The target is a NUDIX hydrolase from Alphaproteobacteria.

Target sequence: MQQVLHKIWSHTIQPMLSRPRRLQVAALCYRQTQDGQTQHSQTPHSQKQDGQSQDGQSQDRPAGEREVLLITSRDTGRWVLPKGWPMAGKTSAESAAQEAWEEAGVRRGRFEDMPLGRYQYDKRLDNGTLEPLETLVYGLEVIEILDEFPEMHQRTRRWMPAKEAAGLVDEPQLRDLLSRF

Starting nanobody, numbered sequentially rather than by an antibody scheme: QVQLQESGGGLVQAGGSLRLSCAASGRTSGILAMGWFRQAPGKEREFVAAVQSVGDTTYYADSVKGRFTISRDNAKNTVFLQMNSLKPEDTAVYYCAGSLRIDPDFSEDIVDYWGKGTQVTVSS

A model of the two together, with the target as the first chain:
Amino acid sequence: MQQVLHKIWSHTIQPMLSRPRRLQVAALCYRQTQDGQTQHSQTPHSQKQDGQSQDGQSQDRPAGEREVLLITSRDTGRWVLPKGWPMAGKTSAESAAQEAWEEAGVRRGRFEDMPLGRYQYDKRLDNGTLEPLETLVYGLEVIEILDEFPEMHQRTRRWMPAKEAAGLVDEPQLRDLLSRF
Amino acid sequence: QVQLQESGGGLVQAGGSLRLSCAASGRTSGILAMGWFRQAPGKEREFVAAVQSVGDTTYYADSVKGRFTISRDNAKNTVFLQMNSLKPEDTAVYYCAGSLRIDPDFSEDIVDYWGKGTQVTVSS
Repeated sequence: MQQVLHKIWSHTIQPMLSRPRRLQVAALCYRQTQDGQTQHSQTPHSQKQDGQSQDGQSQDRPAGEREVLLITSRDTGRWVLPKGWPMAGKTSAESAAQEAWEEAGVRRGRFEDMPLGRYQYDKRLDNGTLEPLETLVYGLEVIEILDEFPEMHQRTRRWMPAKEAAGLVDEPQLRDLLSRF
Repeated sequence: QVQLQESGGGLVQAGGSLRLSCAASGRTSGILAMGWFRQAPGKEREFVAAVQSVGDTTYYADSVKGRFTISRDNAKNTVFLQMNSLKPEDTAVYYCAGSLRIDPDFSEDIVDYWGKGTQVTVSS
């Protein structure tokens, strides 16, 4: 009995558990808050070069807080990024942009050329086993989002500050990415 | 970072066909749309056709609908413009354009990368 169980583990279960991680792609959809755009930190007074704004990134970084868009997972209802598998005939970035449209309704936006980061997640399959996944995260600055979109009846969307989003997602590496965003 | 190289231009008789190609190289992973503009001598550059990756959507200027077809190959590094039933008014320098944006309106305002252009001349 013990030898049969070991053989089942060694030839069936263990190889499945040690498989390389499959790649998914995700879009970190973001926007500047109204406070950041209306505080007039972008006014001529921003040229006074206060010591707290002398970073060389100050021209490309808004003064206000950025919000990110989370959606609910169809399977579990957890807060996640728009994400999915790489699509045939599309690059990883194109696949992430497609998921942002299908799952979150992003109609217009500017894609960030480089991935922001990645995170790992083990997906529970229907048979109870875990499939190891790795998700590549691309930044997408949202210009326009629609109320009518492909998955509007399957997803809840919520804009929130990135630090709040970090508290709602489960994956440690995604929490870290959002906390720094 | 991204270089766009057009090819396939040339001289053709009215009613003829040409196929333009645009190969993208460099850091192309963020390109979400590619298209074509053209500029005739003394005129402003005008939109011709584009393909967007989201929804695989194509669209055309009214002046070329039914005659021109834009497509991409499976590698997504090359876009083509099949030009049929060419007219003398199609004579122009044709520019490949690439964008990092998701935007159903493919205007010059969203173009991030331009090719050097290829001449198309349609004789009567």

Every structure and every change in binding described here is a computed prediction, not a measurement.

Trial 1. Introduce L100→M in the binder's CDR3 and what you get is a predicted improvement in binding. Leucine and methionine make the same main-chain hydrogen bond with the backbone of target F111. Elsewhere, binder S53 gains a hydrogen bond to target K90. The more flexible methionine may let the loops settle differently, but the local contacts do not explain the gain. This variant becomes the incumbent, the design on which the next substitution is made and against which it is judged.

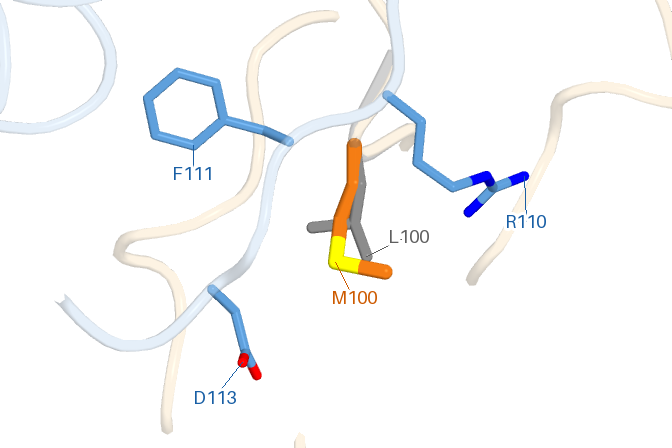
L100→M, with the old side chain in gray, the new one in orange, and target R110, F111 and D113 in blue. These views use one predicted model apiece and draw its polar contacts as dashes; the text counts only contacts that most of the models share.

Trial 2. Binding is evaluated for I31→Y in CDR1, which is predicted to hurt it. Isoleucine only grazes target E94, and the larger tyrosine does no more. Binder I102 picks up a contact with target R108, but nothing in the contacts accounts for the decline. The incumbent keeps I31.

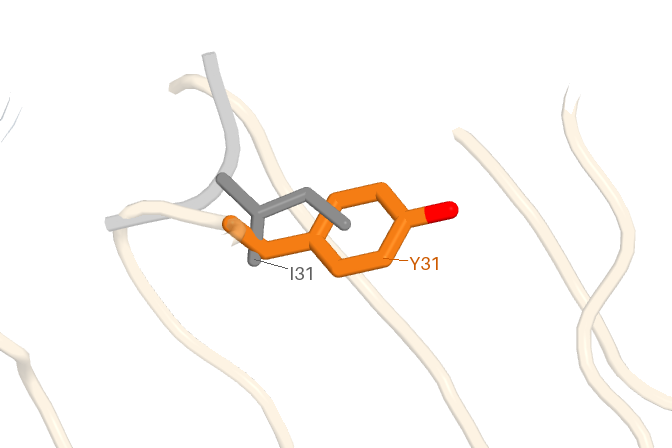
I31→Y, with no target residue near enough to be drawn.

Trial 3. With S53→D in CDR2, the binder is expected to bind the target far less avidly. Serine lies against target E94 and hydrogen-bonds to target K90, both through the backbone and through its side chain. The aspartate variant cannot be placed on the target with confidence. An acid might look like a partner for K90, but it would also sit beside E94, and a larger, charged group may be hard to fit between them. S53 stays.

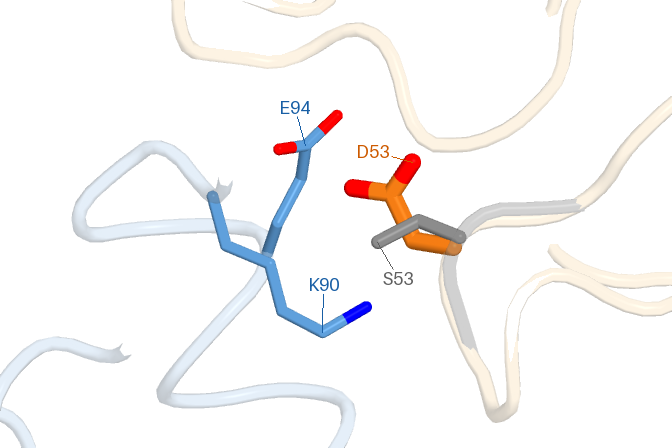
S53→D laid onto the earlier design's pose, with target K90 and E94.

Trial 4. L32→A in CDR1 greatly weakens predicted binding to the target. Leucine rests against E94 and A97 on a target helix and F111 on a target strand, spanning the two elements. With alanine, no reliable binding arrangement emerges. A methyl group is probably too short to fill that space and cover its nonpolar surface, and the substitution is dropped.

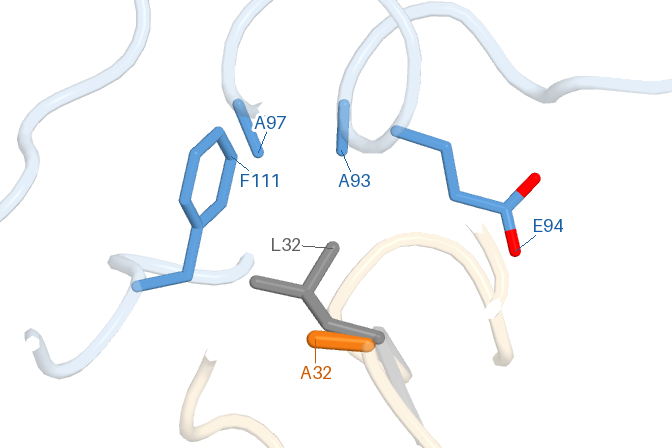
L32→A superimposed on the earlier design's pose, with target A93, E94, A97 and F111.

Trial 5. Introduce R101→W in CDR3 and predicted binding improves. The arginine touches target R110 and I143, holding its positive charge close to that of R110. Tryptophan keeps those contacts and adds target G109. The likely benefit is that repulsion gives way to a broad, neutral ring, a type of surface that arginine often lies against. The new incumbent carries M100 and W101.

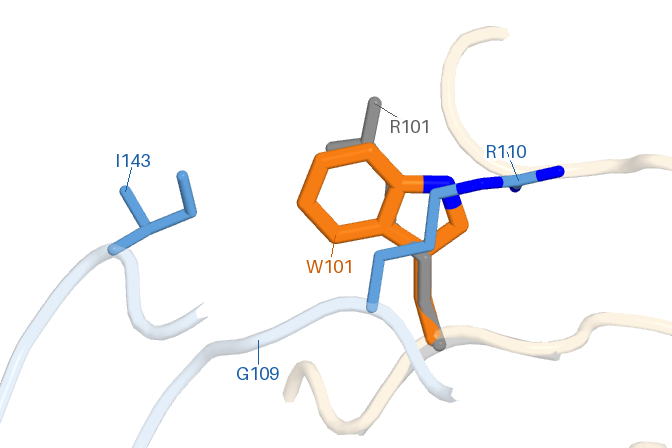
R101→W beside target G109, R110 and I143.

Trial 6. Binding is evaluated for S53→K in CDR2, which hurts it badly in the prediction. Lysine keeps the backbone hydrogen bond to target K90 and forms a salt bridge with target E94, but gives up serine's side-chain bond to K90. Binder R72 now sits near the like charge of K90, binder R27 loses its salt bridge with target D113, and binder N74 loses its hydrogen bond to target G89. Making room for the new ion pair seems to cost more than the pair returns. The incumbent stands.

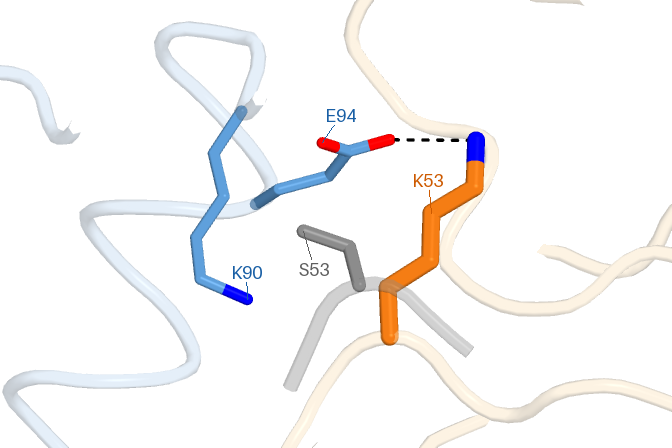
S53→K beside target K90 and E94.

Trial 7. With I102→T in CDR3, the modelled binder holds the target much less tightly. Isoleucine contacts target L140 while its main chain pairs with that of target G109. Threonine preserves the pairing and adds hydrogen bonds to the backbone of target R107 and G109, but no longer reaches L140. The salt bridge from binder D105 to target R108 also goes, as does the side-chain bond from binder S53 to target K90. The new polar contacts apparently cannot replace a well-fitted hydrophobic group, so I102 remains.

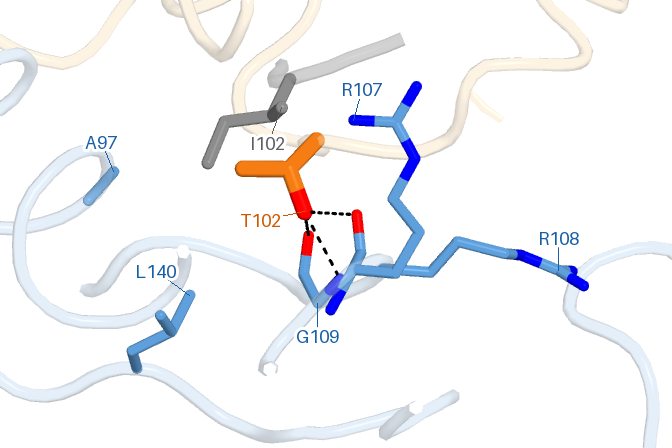
I102→T among target A97, R107, R108, G109 and L140.

Trial 8. L32→A, now made on the incumbent that carries W101, sharply weakens computed binding. As before, shortening the leucine that meets target E94, A97 and F111 leaves the binder without a dependable placement. The improved CDR3 evidently does not compensate for this loss in CDR1, and leucine is retained.

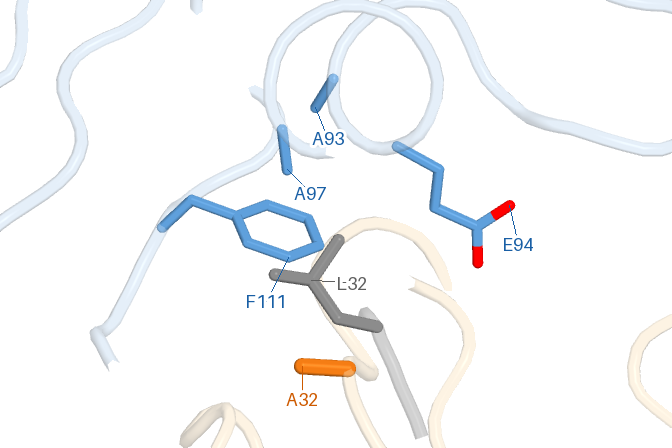
L32→A beside target A93, E94, A97 and F111.

Trial 9. Introduce I102→W in CDR3 and what you get is a steep decline in predicted binding. Tryptophan keeps the contact with target L140 and the backbone pairing with G109. It also spreads over target A97, R107, R108 and G109 and hydrogen-bonds to the R107 backbone. Other binder residues give ground: V54 loses contact with target Q98, P104 with target R107, and S53 loses its side-chain bond to target K90. Taken with the threonine result, this suggests that the site needs a particular size and shape, which extra contacts cannot supply. The incumbent keeps isoleucine.

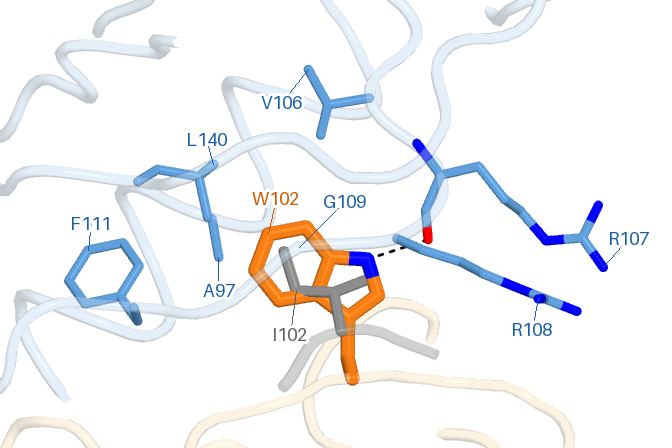
I102→W among target A97, V106, R107, R108, G109, F111 and L140.

Trial 10. Binding is evaluated for D56→T in CDR2, which is predicted to hurt it severely. Aspartate forms a salt bridge with target K90, whereas neutral threonine hardly reaches that lysine. The binder shifts on the target, its S53 loses the side-chain bond to K90, and its N74 comes away from target G89. The salt bridge probably helps hold this whole side of the nanobody against the target loop. D56 stays.

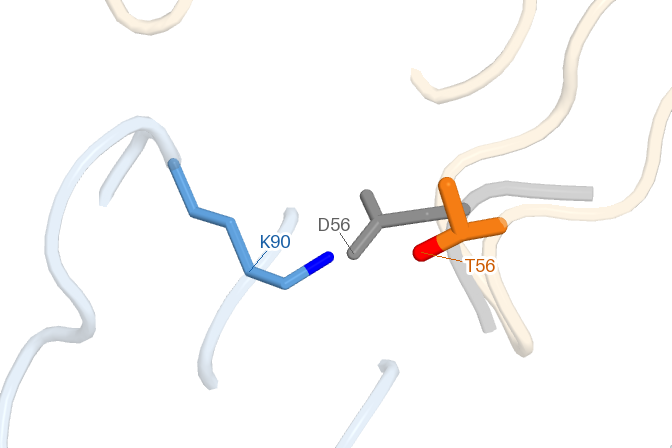
D56→T beside target K90.

Trial 11. With L32→R in CDR1, the binder is predicted to bind far less avidly. Where leucine nestles against target E94, A97 and F111, arginine yields no trustworthy model of the complex. It could in principle pair with E94, but a long, charged side chain is probably ill suited to the nonpolar surface of A97 and F111. The incumbent is unchanged.

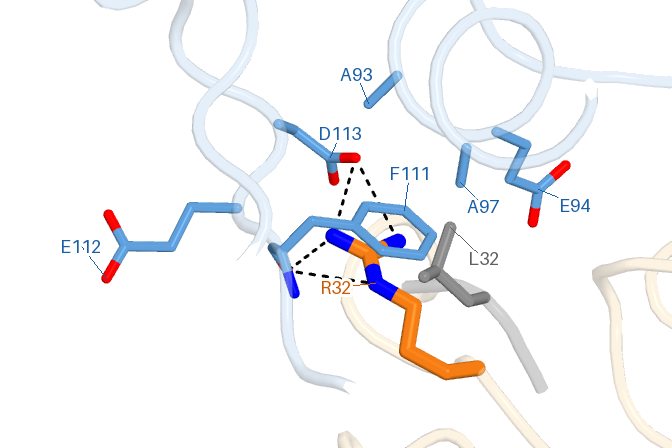
L32→R among target A93, E94, A97, F111, E112 and D113.

Trial 12. G30→D in CDR1 greatly weakens modelled binding. Glycine lies at the fringe of target F111, E112 and D113, while aspartate only brushes D113, and binder S53 loses its side-chain bond to target K90. Such light contacts do not settle the cause. An acid may be unwelcome near E112 and D113, or the loop may need the backbone freedom of glycine. G30 is kept.

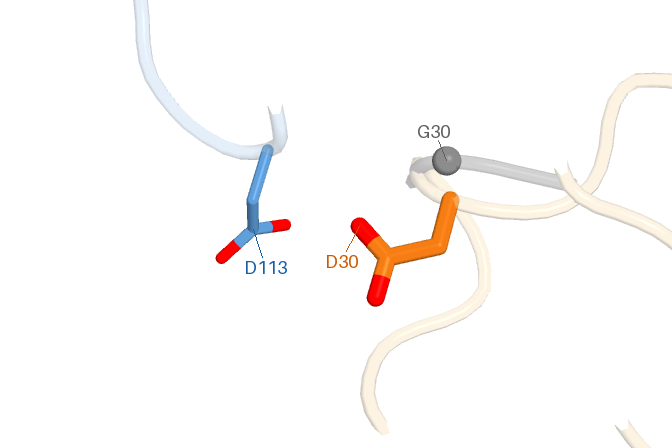
G30→D near target D113, with the old binder laid onto the new pose.

Trial 13. Introduce P104→R in CDR3 and the result is a large drop in predicted binding. Proline sits against target R107 and R108. Arginine keeps only the R107 contact and brings a like charge up to it. Farther away, binder R27 gains contact with target M114 and binder N74 loses its hydrogen bond to target G89. Repulsion is a plausible cause, perhaps compounded by losing proline's rigidity. The substitution is discarded.

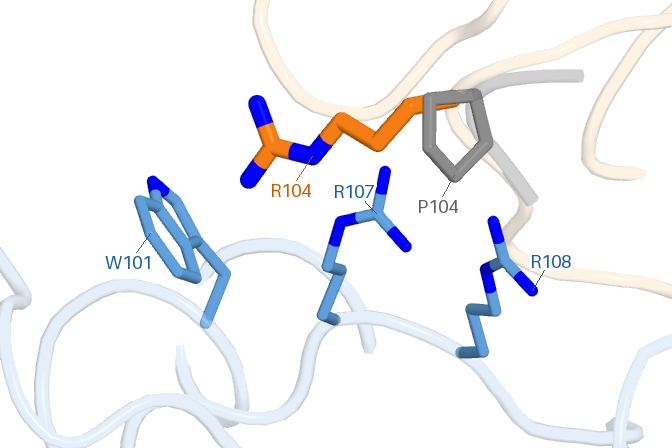
P104→R beside target W101, R107 and R108.

Trial 14. Binding is evaluated for G55→N in CDR2, which helps it in the prediction. Glycine offers only a backbone hydrogen bond to Q98 on the target helix. Asparagine keeps that bond and also engages Q98 through its side chain, as amides readily do, being both donors and acceptors. This appears to outweigh the loss of binder S53's side-chain bond to target K90. N55 joins M100 and W101 in the incumbent.

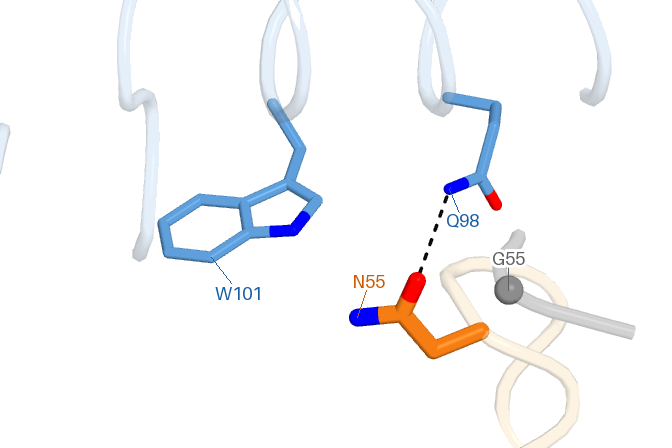
G55→N beside target Q98 and W101.

Trial 15. With N55→I at the same position, the binder is expected to hold the target much more loosely. Isoleucine loses the backbone and side-chain hydrogen bonds to target Q98 and merely skims target R107. Binder I102 gains contact with target F111, but binder D105 loses its salt bridge with target R108. A branched, nonpolar residue cannot stand in for the amide, and it may also resist a backbone shape that glycine and asparagine adopt easily. N55 remains.

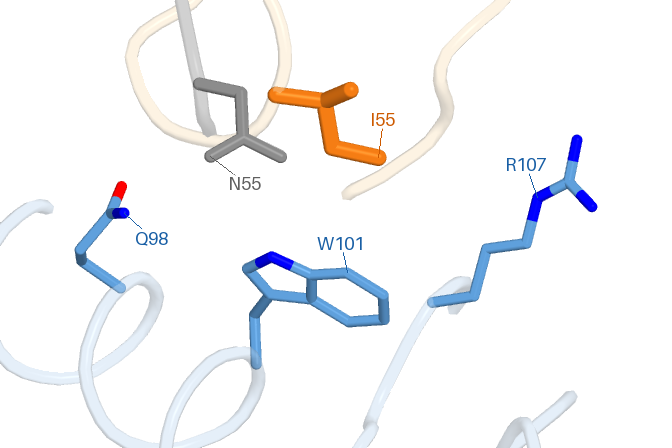
N55→I beside target Q98, W101 and R107.

Trial 16. W101→Y in the binder's CDR3 leaves predicted binding essentially unchanged. In the incumbent, tryptophan touches target T43, P44, G109, R110 and I143, while tyrosine retains just R110 and I143. A neutral aromatic ring against those residues therefore seems sufficient, with the wider reach adding little. The incumbent keeps tryptophan.

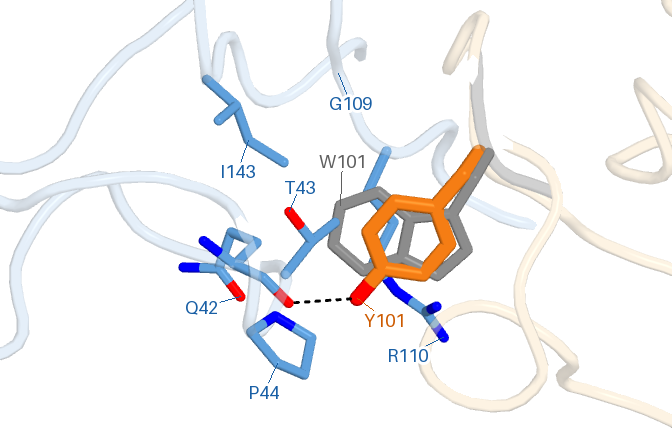
Binder W101→Y among target Q42, T43, P44, G109, R110 and I143.

Trial 17. Introduce S53→K in CDR2, this time with N55 nearby, and predicted binding falls steeply. Serine here makes its backbone hydrogen bond to target K90 and touches target E94, whereas the lysine variant cannot be positioned reliably. Because this incumbent already lacks serine's side-chain bond to K90, the trouble more likely lies in lysine's bulk or charge. S53 stays.

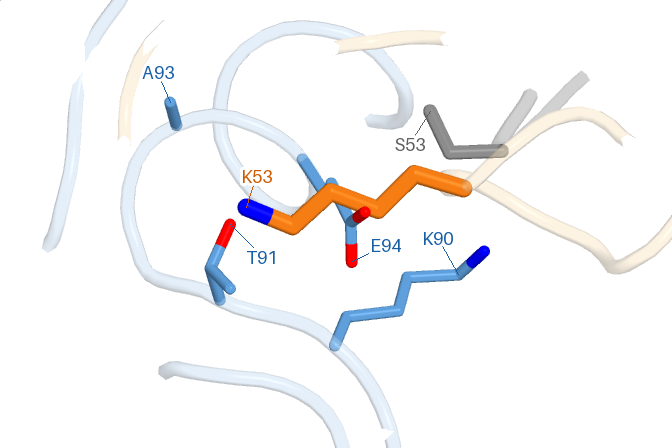
S53→K laid onto the earlier design's pose, with target K90, T91, A93 and E94.

Trial 18. Binding is evaluated for L32→E in CDR1, which is computed to hurt it greatly. Leucine now contacts target A93 as well as E94, A97 and F111, and with glutamate the binder's placement becomes uncertain. A carboxylate would presumably be partly buried on nonpolar surface and close to the acidic E94. The incumbent keeps leucine.

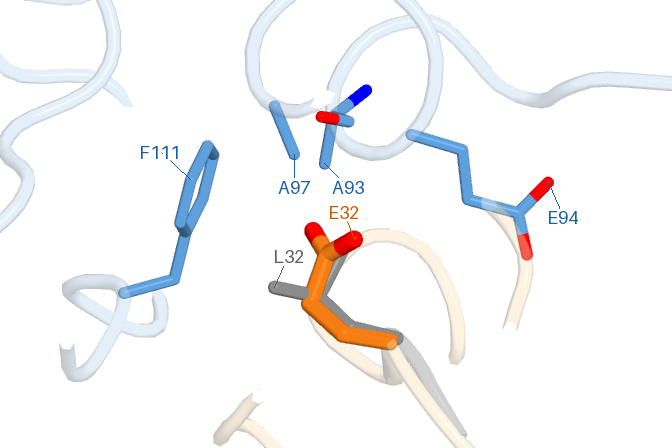
L32→E superimposed on the earlier design's pose, with target A93, E94, A97 and F111.

The best design overall is the incumbent from trial 14, which carries G55→N, L100→M and R101→W. It is predicted to bind far better than the starting nanobody, and its interface is modelled with confidence.

Final sequence: QVQLQESGGGLVQAGGSLRLSCAASGRTSGILAMGWFRQAPGKEREFVAAVQSVNDTTYYADSVKGRFTISRDNAKNTVFLQMNSLKPEDTAVYYCAGSMWIDPDFSEDIVDYWGKGTQVTVSS

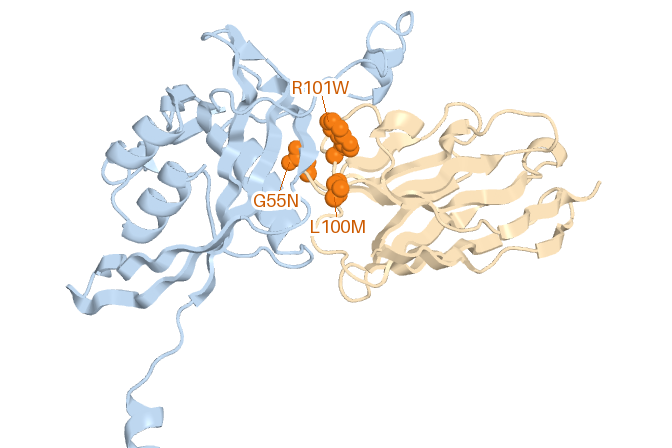
The whole final complex, with the target in pale blue, the binder in pale orange, and the side chains that differ from the start as orange spheres.

Along the target helix and the loop before it, the predictions favor a hydrophobic leucine at binder position 32, a small, neutral serine at 53, an asparagine at 55 to hydrogen-bond with target Q98, and an aspartate at 56 to pair with target K90. Along the target strand, where CDR3 bonds backbone to backbone with G109 and F111, they favor methionine over leucine at binder position 100, a neutral aromatic at 101, a medium-sized hydrophobic isoleucine at 102, and proline over arginine at 104. The modelled interface also has salt bridges from binder R27 to target D113, binder R72 to target E94, and binder D103 and D105 to target R108, though no trial tests these directly.

The predictions disfavor shrinking or charging binder position 32, putting a larger, charged residue at 53, and removing the polar partners of target Q98 and K90. They also go against positive charge beside target R107 or R110, aspartate at binder position 30, tyrosine at 31, and either a small polar or a very bulky residue at 102. On this target they reward side chains that fit their site, and added contacts are no guarantee of that.